# Shaping a Minibinder for a Lipocalin-like Protein

The target is a lipocalin-like domain-containing protein from Flavobacterium, and the sequence shown may be just one domain of it. Its binding site is built mostly from loops, with a little helix and strand, and is rich in aromatic side chains.

Target: MVLSLFTFANCKNNQDKILGGTWSIKEIRVNQKNFLPFLYVNTFGFHCEDKSAWFHASYFFESDKLANWEVVENNGIFDSIKIKSKIKIYNDSFKIKITKSTESEQLHLIMESKNVYISAYKIVDDY

Starting binder: NEEEEILEEFRRKLLKQYGEEIAEGEENGDPNVMTEEEAEEKADEFIEEYGEEWLEFFKDLKELQQ

The two are predicted to dock like this:
């Protein structure tokens, strides 16, 4: 059944809508070391319709445009996202925290796994 | 020895990326595109600043493949 006539029709819940889109990386650490200089492009994205994700290449790995993501709730609270990717630093479960700036209305995402810390701001909504 | 080979590979990757930027800038008529000499200097400065971190990440990322 084709239910999507427009972008928002396929985002089934508010969690996925909030995460869907393009995020601009402000900070990324791998094993507590600054990884940002080694990224070719400081963005990544989630698509809420098909739960796909995309990550750009770095000096250490090729891009992955075919990654997948899923939010995992504990006790009705958003607290983690599981990402499946060919890129090992992203292929993990991340605790997430999303806040909204009262001044700019900009969404800020913090993602943390065992080895990786990411701080990013949303720059494009998913459509 | 091994570290020198790894850093030389990193330098080649930097120069390849800078070369693509030079070619794109020349194609677009950008008067501010860097020269090949500037690219060489930029690569050397990047390795001086980030070479140790590159080596550490090289090891870290191999271990994450477990």
């Amino acid at each position: 059944m084709v239910l999507s006539l427009f972008t928002f029709a396929n985002c089934k819940n508010n969690q996925d809508k909030i995460l869907g889109g393009t995020w601009s990386i402000k900070e990324i650490r791998v094993n507590q070391k600054n990884f940002l200089p080694f990224l070719y492009v400081n963005t990544f994205g989630f698509h809420c319709e098909d739960k796909s994700a995309w990550f750009h290449a770095s000096y250490f790995f090729e891009s992955d445009k075919l990654a997948n993501w899923e939010v995992v709730e504990n006790n009705g609270i958003f607290d983690s996202i599981k990402i499946k990717s060919k890129i090992k630093i992203y292929n993990d479960s991340f605790k997430i925290k999303i806040t909204k700036s009262t001044e700019s209305e900009q969404l800020h995402l913090i993602m943390e796994s065992k080895n990786v810390y990411i701080s990013a701001y949303k720059i494009v909504d998913d459509y | 020895n091994e570290e020198e080979e790894i850093l030389e590979e990193f330098r080649r990757k930097l120069l390849k990326q800078y070369g693509e930027e030079i070619a794109e800038g020349e194609e677009n008529g950008d008067p501010n595109v860097m020269t090949e000499e500037e690219a060489e200097e930029k690569a050397d400065e990047f390795i001086e600043e980030y070479g140790e971190e590159w080596l550490e990440f090289f090891k870290d990322l191999k271990e994450l493949q477990q």

The binder has 66 residues. Its first helix initially meets target Phe38, Tyr40 and Tyr59, while its second lies along the stretch from Val30 to Phe38 and reaches Phe60.

All structures and effects here are computed, not measured, with each design judged at its predicted interface. Each mutant is compared with the parent, the best design so far, and every change is in the binder.

## 1. Position 54

Problem: What happens when tryptophan 54, in the second helix, is changed to tyrosine?

Solution: Predicted binding is stronger, and this mutant becomes the parent. Both side chains pack against target Phe38 and Phe60. The partners are the same, so the smaller ring may simply fit them better.

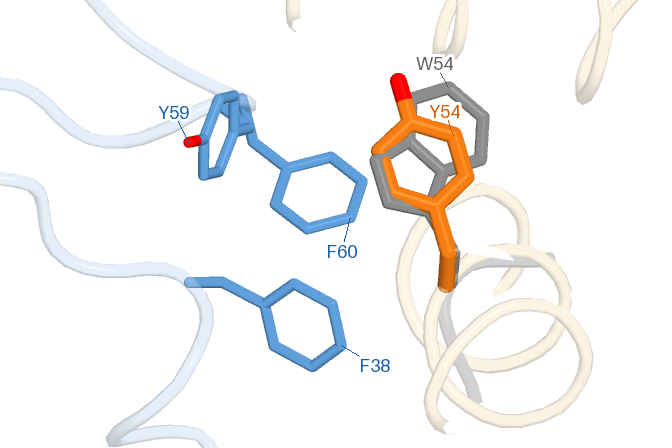
Tryptophan 54 to tyrosine beside target Phe38, Tyr59 and Phe60, with the old side chain gray, the new orange and target residues blue. Dashes in these pictures mark polar contacts in a single prediction; the discussion ignores those that don't recur across predictions.

## 2. Positions 50 and 64

Problem: How does tyrosine 50 to isoleucine fare alongside leucine 64 to phenylalanine?

Solution: Predicted affinity falls sharply, and the parent stays. Tyr50 rests on target Pro37 and Phe38, while Leu64, in the binder's tail, grazes Lys88, Ile89 and Asn115. The mutant cannot be placed reliably on the target, so the cause remains open.

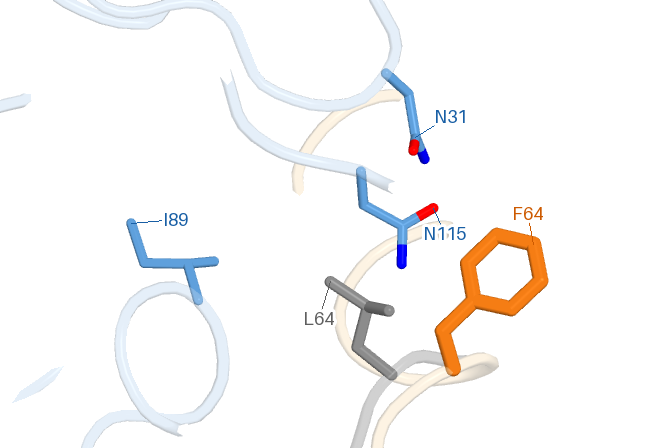
Leucine 64 to phenylalanine, overlaid on the parent's pose, near target Asn31, Ile89 and Asn115.

## 3. Positions 46 and 56

Problem: What follows from phenylalanine 46 to serine with glutamate 56 to leucine?

Solution: The pair is predicted to impair binding and is dropped. Ser46 loses a light touch on target Pro37. Leu56 still lies against target Lys33 but offers it no opposite charge. Either loss could matter.

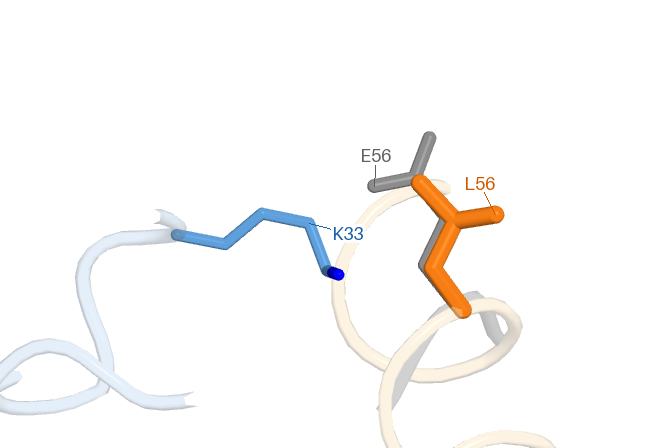
Glutamate 56 to leucine beside target Lys33.

## 4. Positions 57 and 60

Problem: Does the second helix favor phenylalanine 57 to leucine with aspartate 60 to glutamate?

Solution: Predicted affinity rises, and both changes carry forward. Leu57 lets go of target Asn34 but keeps Val30, Lys33, Phe35, Phe38 and Phe60, so this largely hydrophobic patch apparently needs no ring. The longer Glu60 gives up a hydrogen bond to target Asn31, retains the salt bridge to Lys33 and now packs against that lysine. Their separate contributions are unknown.

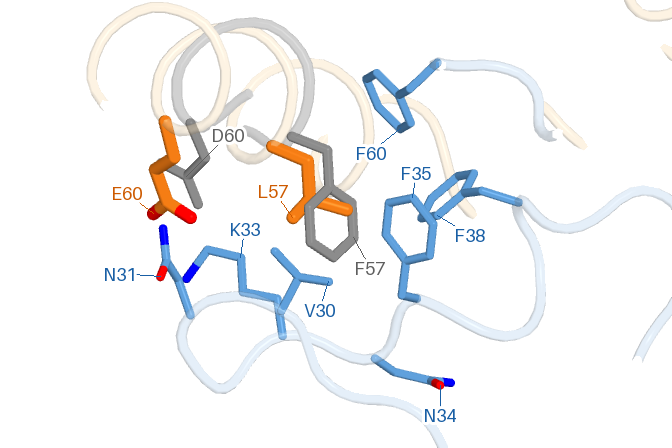
Phenylalanine 57 to leucine and aspartate 60 to glutamate among target Val30, Asn31, Lys33, Phe35, Phe38 and Phe60.

## 5. Position 10

Problem: In the first helix, what does phenylalanine 10 to valine do?

Solution: Predicted binding is much weaker, so Phe10 stays. Its ring spans target Phe38 and Tyr59, whereas the short valine holds neither. Binder Lys13 and Leu14 also lose Tyr59, which Phe46 and Tyr54 now touch, suggesting that the ring helps seat the first helix.

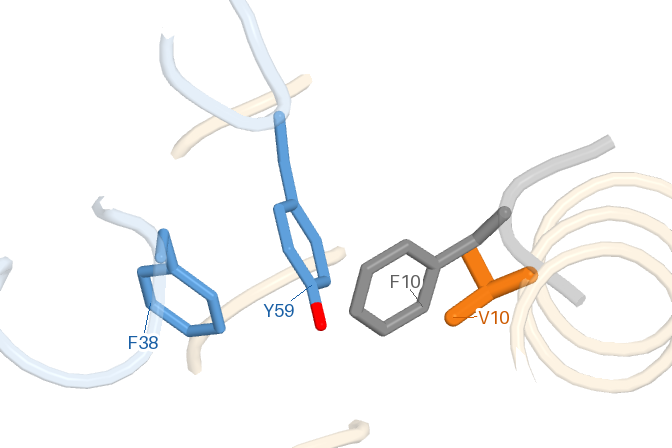
Phenylalanine 10 to valine near target Phe38 and Tyr59.

## 6. Position 10 again

Problem: And phenylalanine 10 to methionine?

Solution: Predicted affinity decreases steeply, and Phe10 is kept. Methionine only brushes target Phe38 and misses Tyr59, against which binder Lys13 and Gln17 also stop packing. With both valine and methionine falling short, a broad aromatic face seems to matter here.

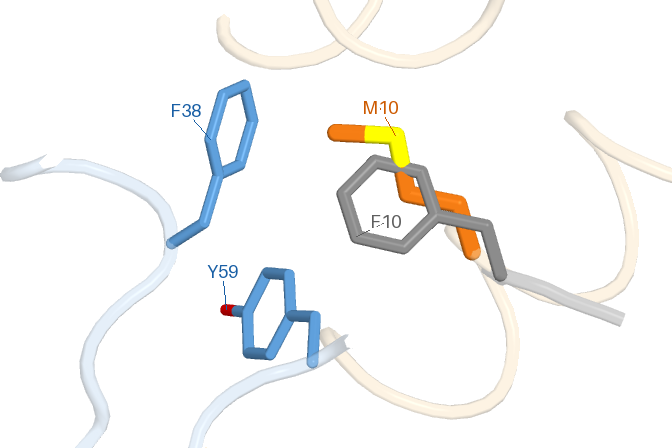
Phenylalanine 10 to methionine near target Phe38 and Tyr59.

## 7. Position 60

Problem: What is the effect of glutamate 60 to arginine?

Solution: This change is predicted to impair binding severely and is discarded. The salt bridge to target Lys33 disappears, and arginine lies against Asn31 instead. Aspartate and glutamate can both pair with the lysine, whereas a positive charge probably repels it.

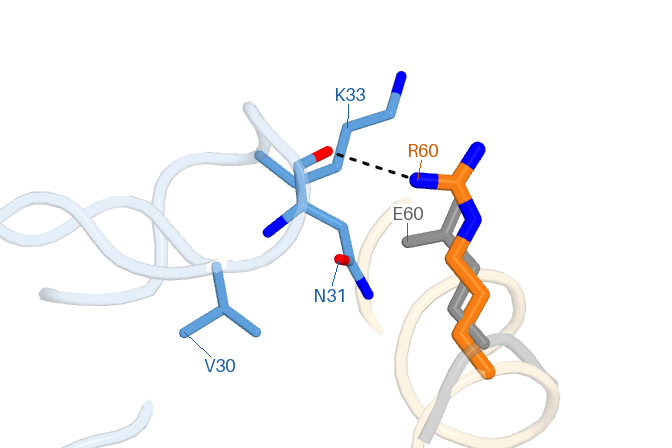
Glutamate 60 to arginine near target Val30, Asn31 and Lys33.

## 8. Positions 54 and 57

Problem: What comes of tyrosine 54 to leucine plus leucine 57 to valine?

Solution: Predicted affinity drops greatly, leaving the parent in place. Both original residues cover target Phe38 and Phe60, and the mutant yields no trustworthy pose. Shrinking both may leave that surface underfilled, though either change could be responsible.

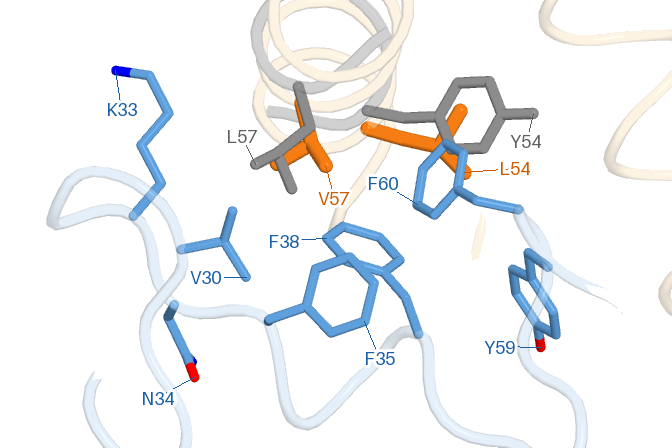
Tyrosine 54 to leucine and leucine 57 to valine near target Phe35, Phe38 and Phe60.

## 9. Position 17

Problem: How does the first helix respond to glutamine 17 to histidine?

Solution: Predicted affinity increases, and His17 joins the parent. Like glutamine, it packs against target Tyr40 and Tyr59, but it adds a hydrogen bond to Tyr59. A flat, polar ring plausibly suits tyrosines, which offer both an aromatic face and a hydroxyl.

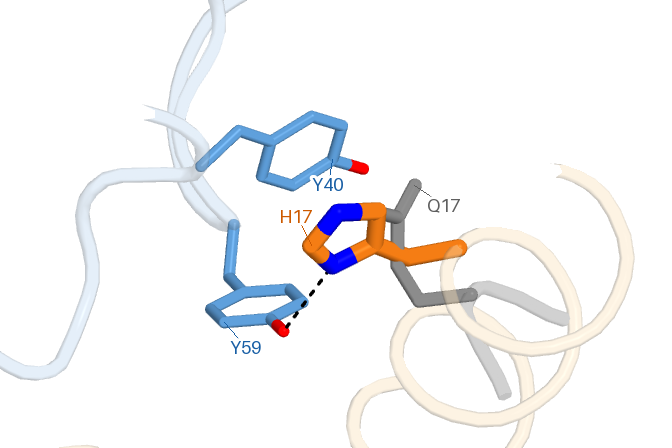
Glutamine 17 to histidine beside target Tyr40 and Tyr59.

## 10. Positions 8 and 65

Problem: What about glutamate 8 to lysine with glutamine 65 to asparagine?

Solution: Predicted binding is essentially unchanged, and the parent is retained. Position 8, in the first helix, makes no lasting target contact with either charge. In the tail, the shorter Asn65 loosens a contact with target Lys88, apparently at little cost.

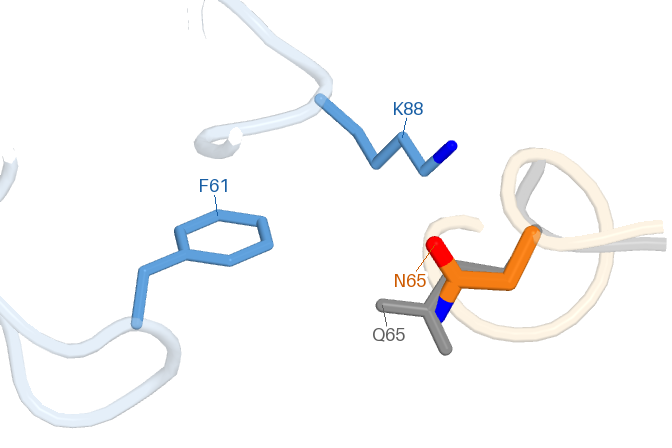
Glutamine 65 to asparagine near target Phe61 and Lys88.

## 11. Positions 21 and 57

Problem: How does glutamate 21 to leucine perform with leucine 57 to methionine?

Solution: The pair is predicted to improve binding, and both changes are adopted. Position 21, in the first helix, has no persistent target contact before or after. Met57 keeps all of leucine's partners, and its flexible chain may settle among them better, though its effect is not isolated. Elsewhere, binder Leu64 gains target Asn115, while Phe46 and Tyr50 lose Phe38.

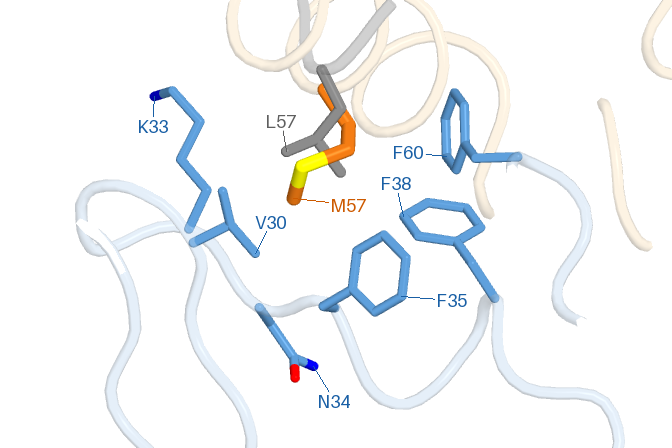
Leucine 57 to methionine among target Val30, Lys33, Phe35, Phe38 and Phe60.

## 12. Positions 53 and 54

Problem: What results from glutamate 53 to serine with tyrosine 54 to tryptophan?

Solution: Predicted binding is far weaker, and neither change is kept. Position 53 only skims target Phe38 either way. Trp54 retains Phe38 and Phe60 and reaches Tyr59, whose backbone loses its hydrogen bond from binder Lys13. Crowding by the larger ring would agree with the first mutant, but serine may contribute.

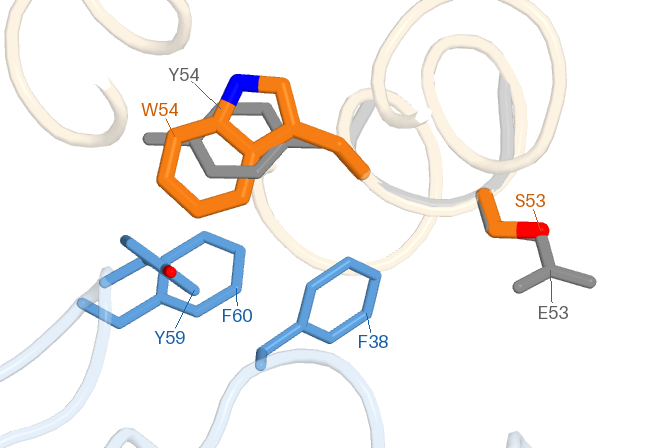
Tyrosine 54 to tryptophan and glutamate 53 to serine near target Phe38, Tyr59 and Phe60.

## 13. Positions 61 and 64

Problem: Where do leucine 61 to histidine and leucine 64 to arginine lead?

Solution: Predicted affinity plunges, so both leucines remain. Leu61, in the second helix, packs against target Phe60 and Phe61, and its backbone hydrogen-bonds to Lys88. Leu64 lies against Lys88 and Asn115. No dependable pose emerges for the mutant, but polarity beside phenylalanines and positive charge beside a lysine are both plausible liabilities.

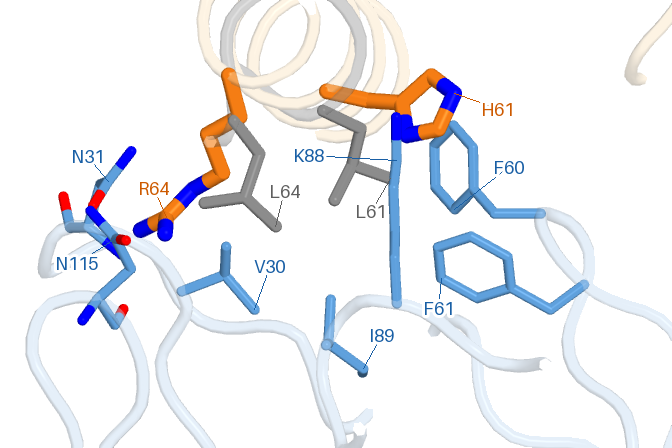
Leucine 61 to histidine and leucine 64 to arginine, overlaid on the parent's pose, near target Phe60, Phe61, Lys88 and Asn115.

## 14. Positions 13 and 50

Problem: What happens with lysine 13 to tyrosine and tyrosine 50 to proline?

Solution: Together they are predicted to impair binding greatly, and the parent stands. Lys13 packs against target Tyr59 and hydrogen-bonds to its backbone, while Tyr50 covers Pro37. The mutant's placement is uncertain. Tyrosine may forfeit that bond, and proline may distort the second helix.

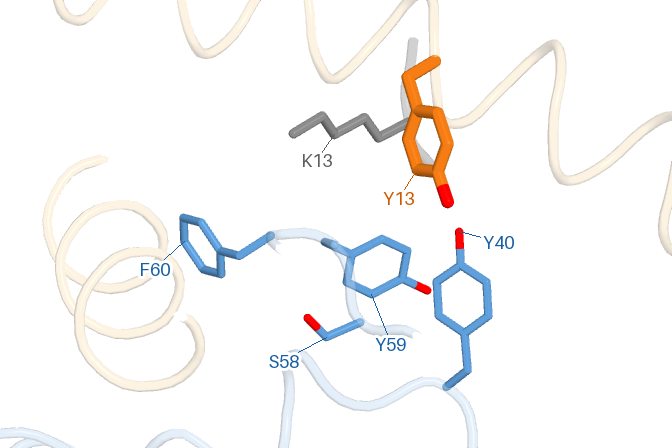
Lysine 13 to tyrosine, overlaid on the parent's pose, near target Tyr40, Ser58, Tyr59 and Phe60.

## 15. Position 66

Problem: At the end of the tail, what does glutamine 66 to serine do?

Solution: Predicted affinity holds about level, and Gln66 stays. Neither residue engages the target consistently, which probably explains the indifference.

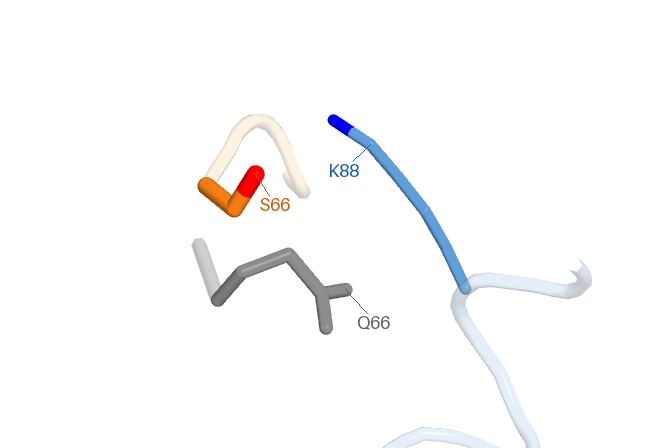
Glutamine 66 to serine near target Lys88, with the parent overlaid on the mutant's pose.

## 16. Position 14

Problem: Does the first helix favor leucine 14 to phenylalanine?

Solution: Predicted binding is much weaker, so Leu14 is kept. Phenylalanine still packs against target Tyr59, but binder His17 loses both its packing and its hydrogen bond there, and Phe46 shifts from Pro37 to Tyr59. The extra bulk seems to unsettle the surrounding fit.

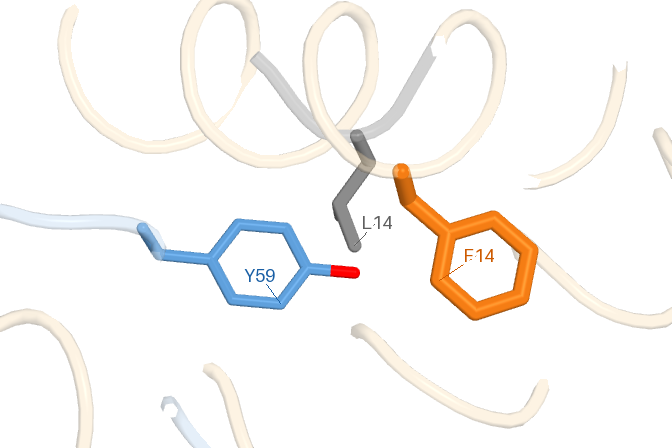
Leucine 14 to phenylalanine beside target Tyr59.

## What the target wants

The best design is mutant 11, carrying His17, Leu21, Tyr54, Met57 and Glu60. Its predicted binding is far stronger than the starting binder's, and its interface is modelled with confidence.

Final binder: NEEEEILEEFRRKLLKHYGELIAEGEENGDPNVMTEEEAEEKADEFIEEYGEEYLEMFKELKELQQ

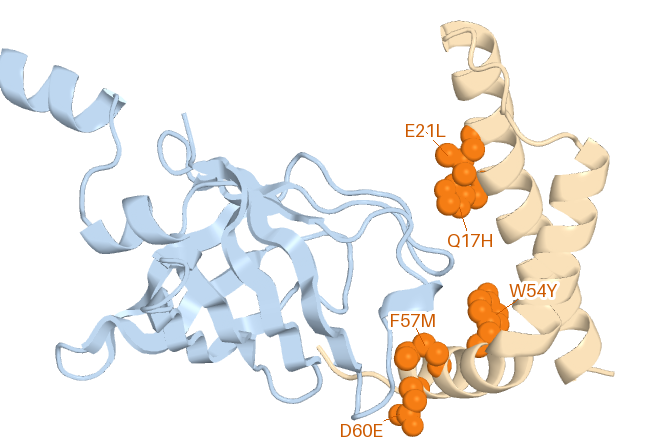
The final complex, with the target pale blue, the binder pale orange and side chains that differ from the start as orange spheres.

On the first helix, the predictions favor surrounding target Tyr59 with an aromatic ring at 10, a hydrogen-bonding lysine at 13, a moderately sized leucine at 14 and histidine at 17.

On the second, they favor tyrosine at 54 and methionine at 57 over target Phe38 and Phe60. An acid suits position 60, where the final glutamate packs against target Lys33 and hydrogen-bonds to Asn31. Phe46, Tyr50, Glu56, Leu61 and Leu64 also meet the target and appear worth keeping, though each was changed only in a pair. Positions 8, 65 and 66 seem tolerant.

The predictions argue against removing the ring at 10, adding bulk at 14 or 54, shrinking 54 and 57 together, and placing a positive charge at 60.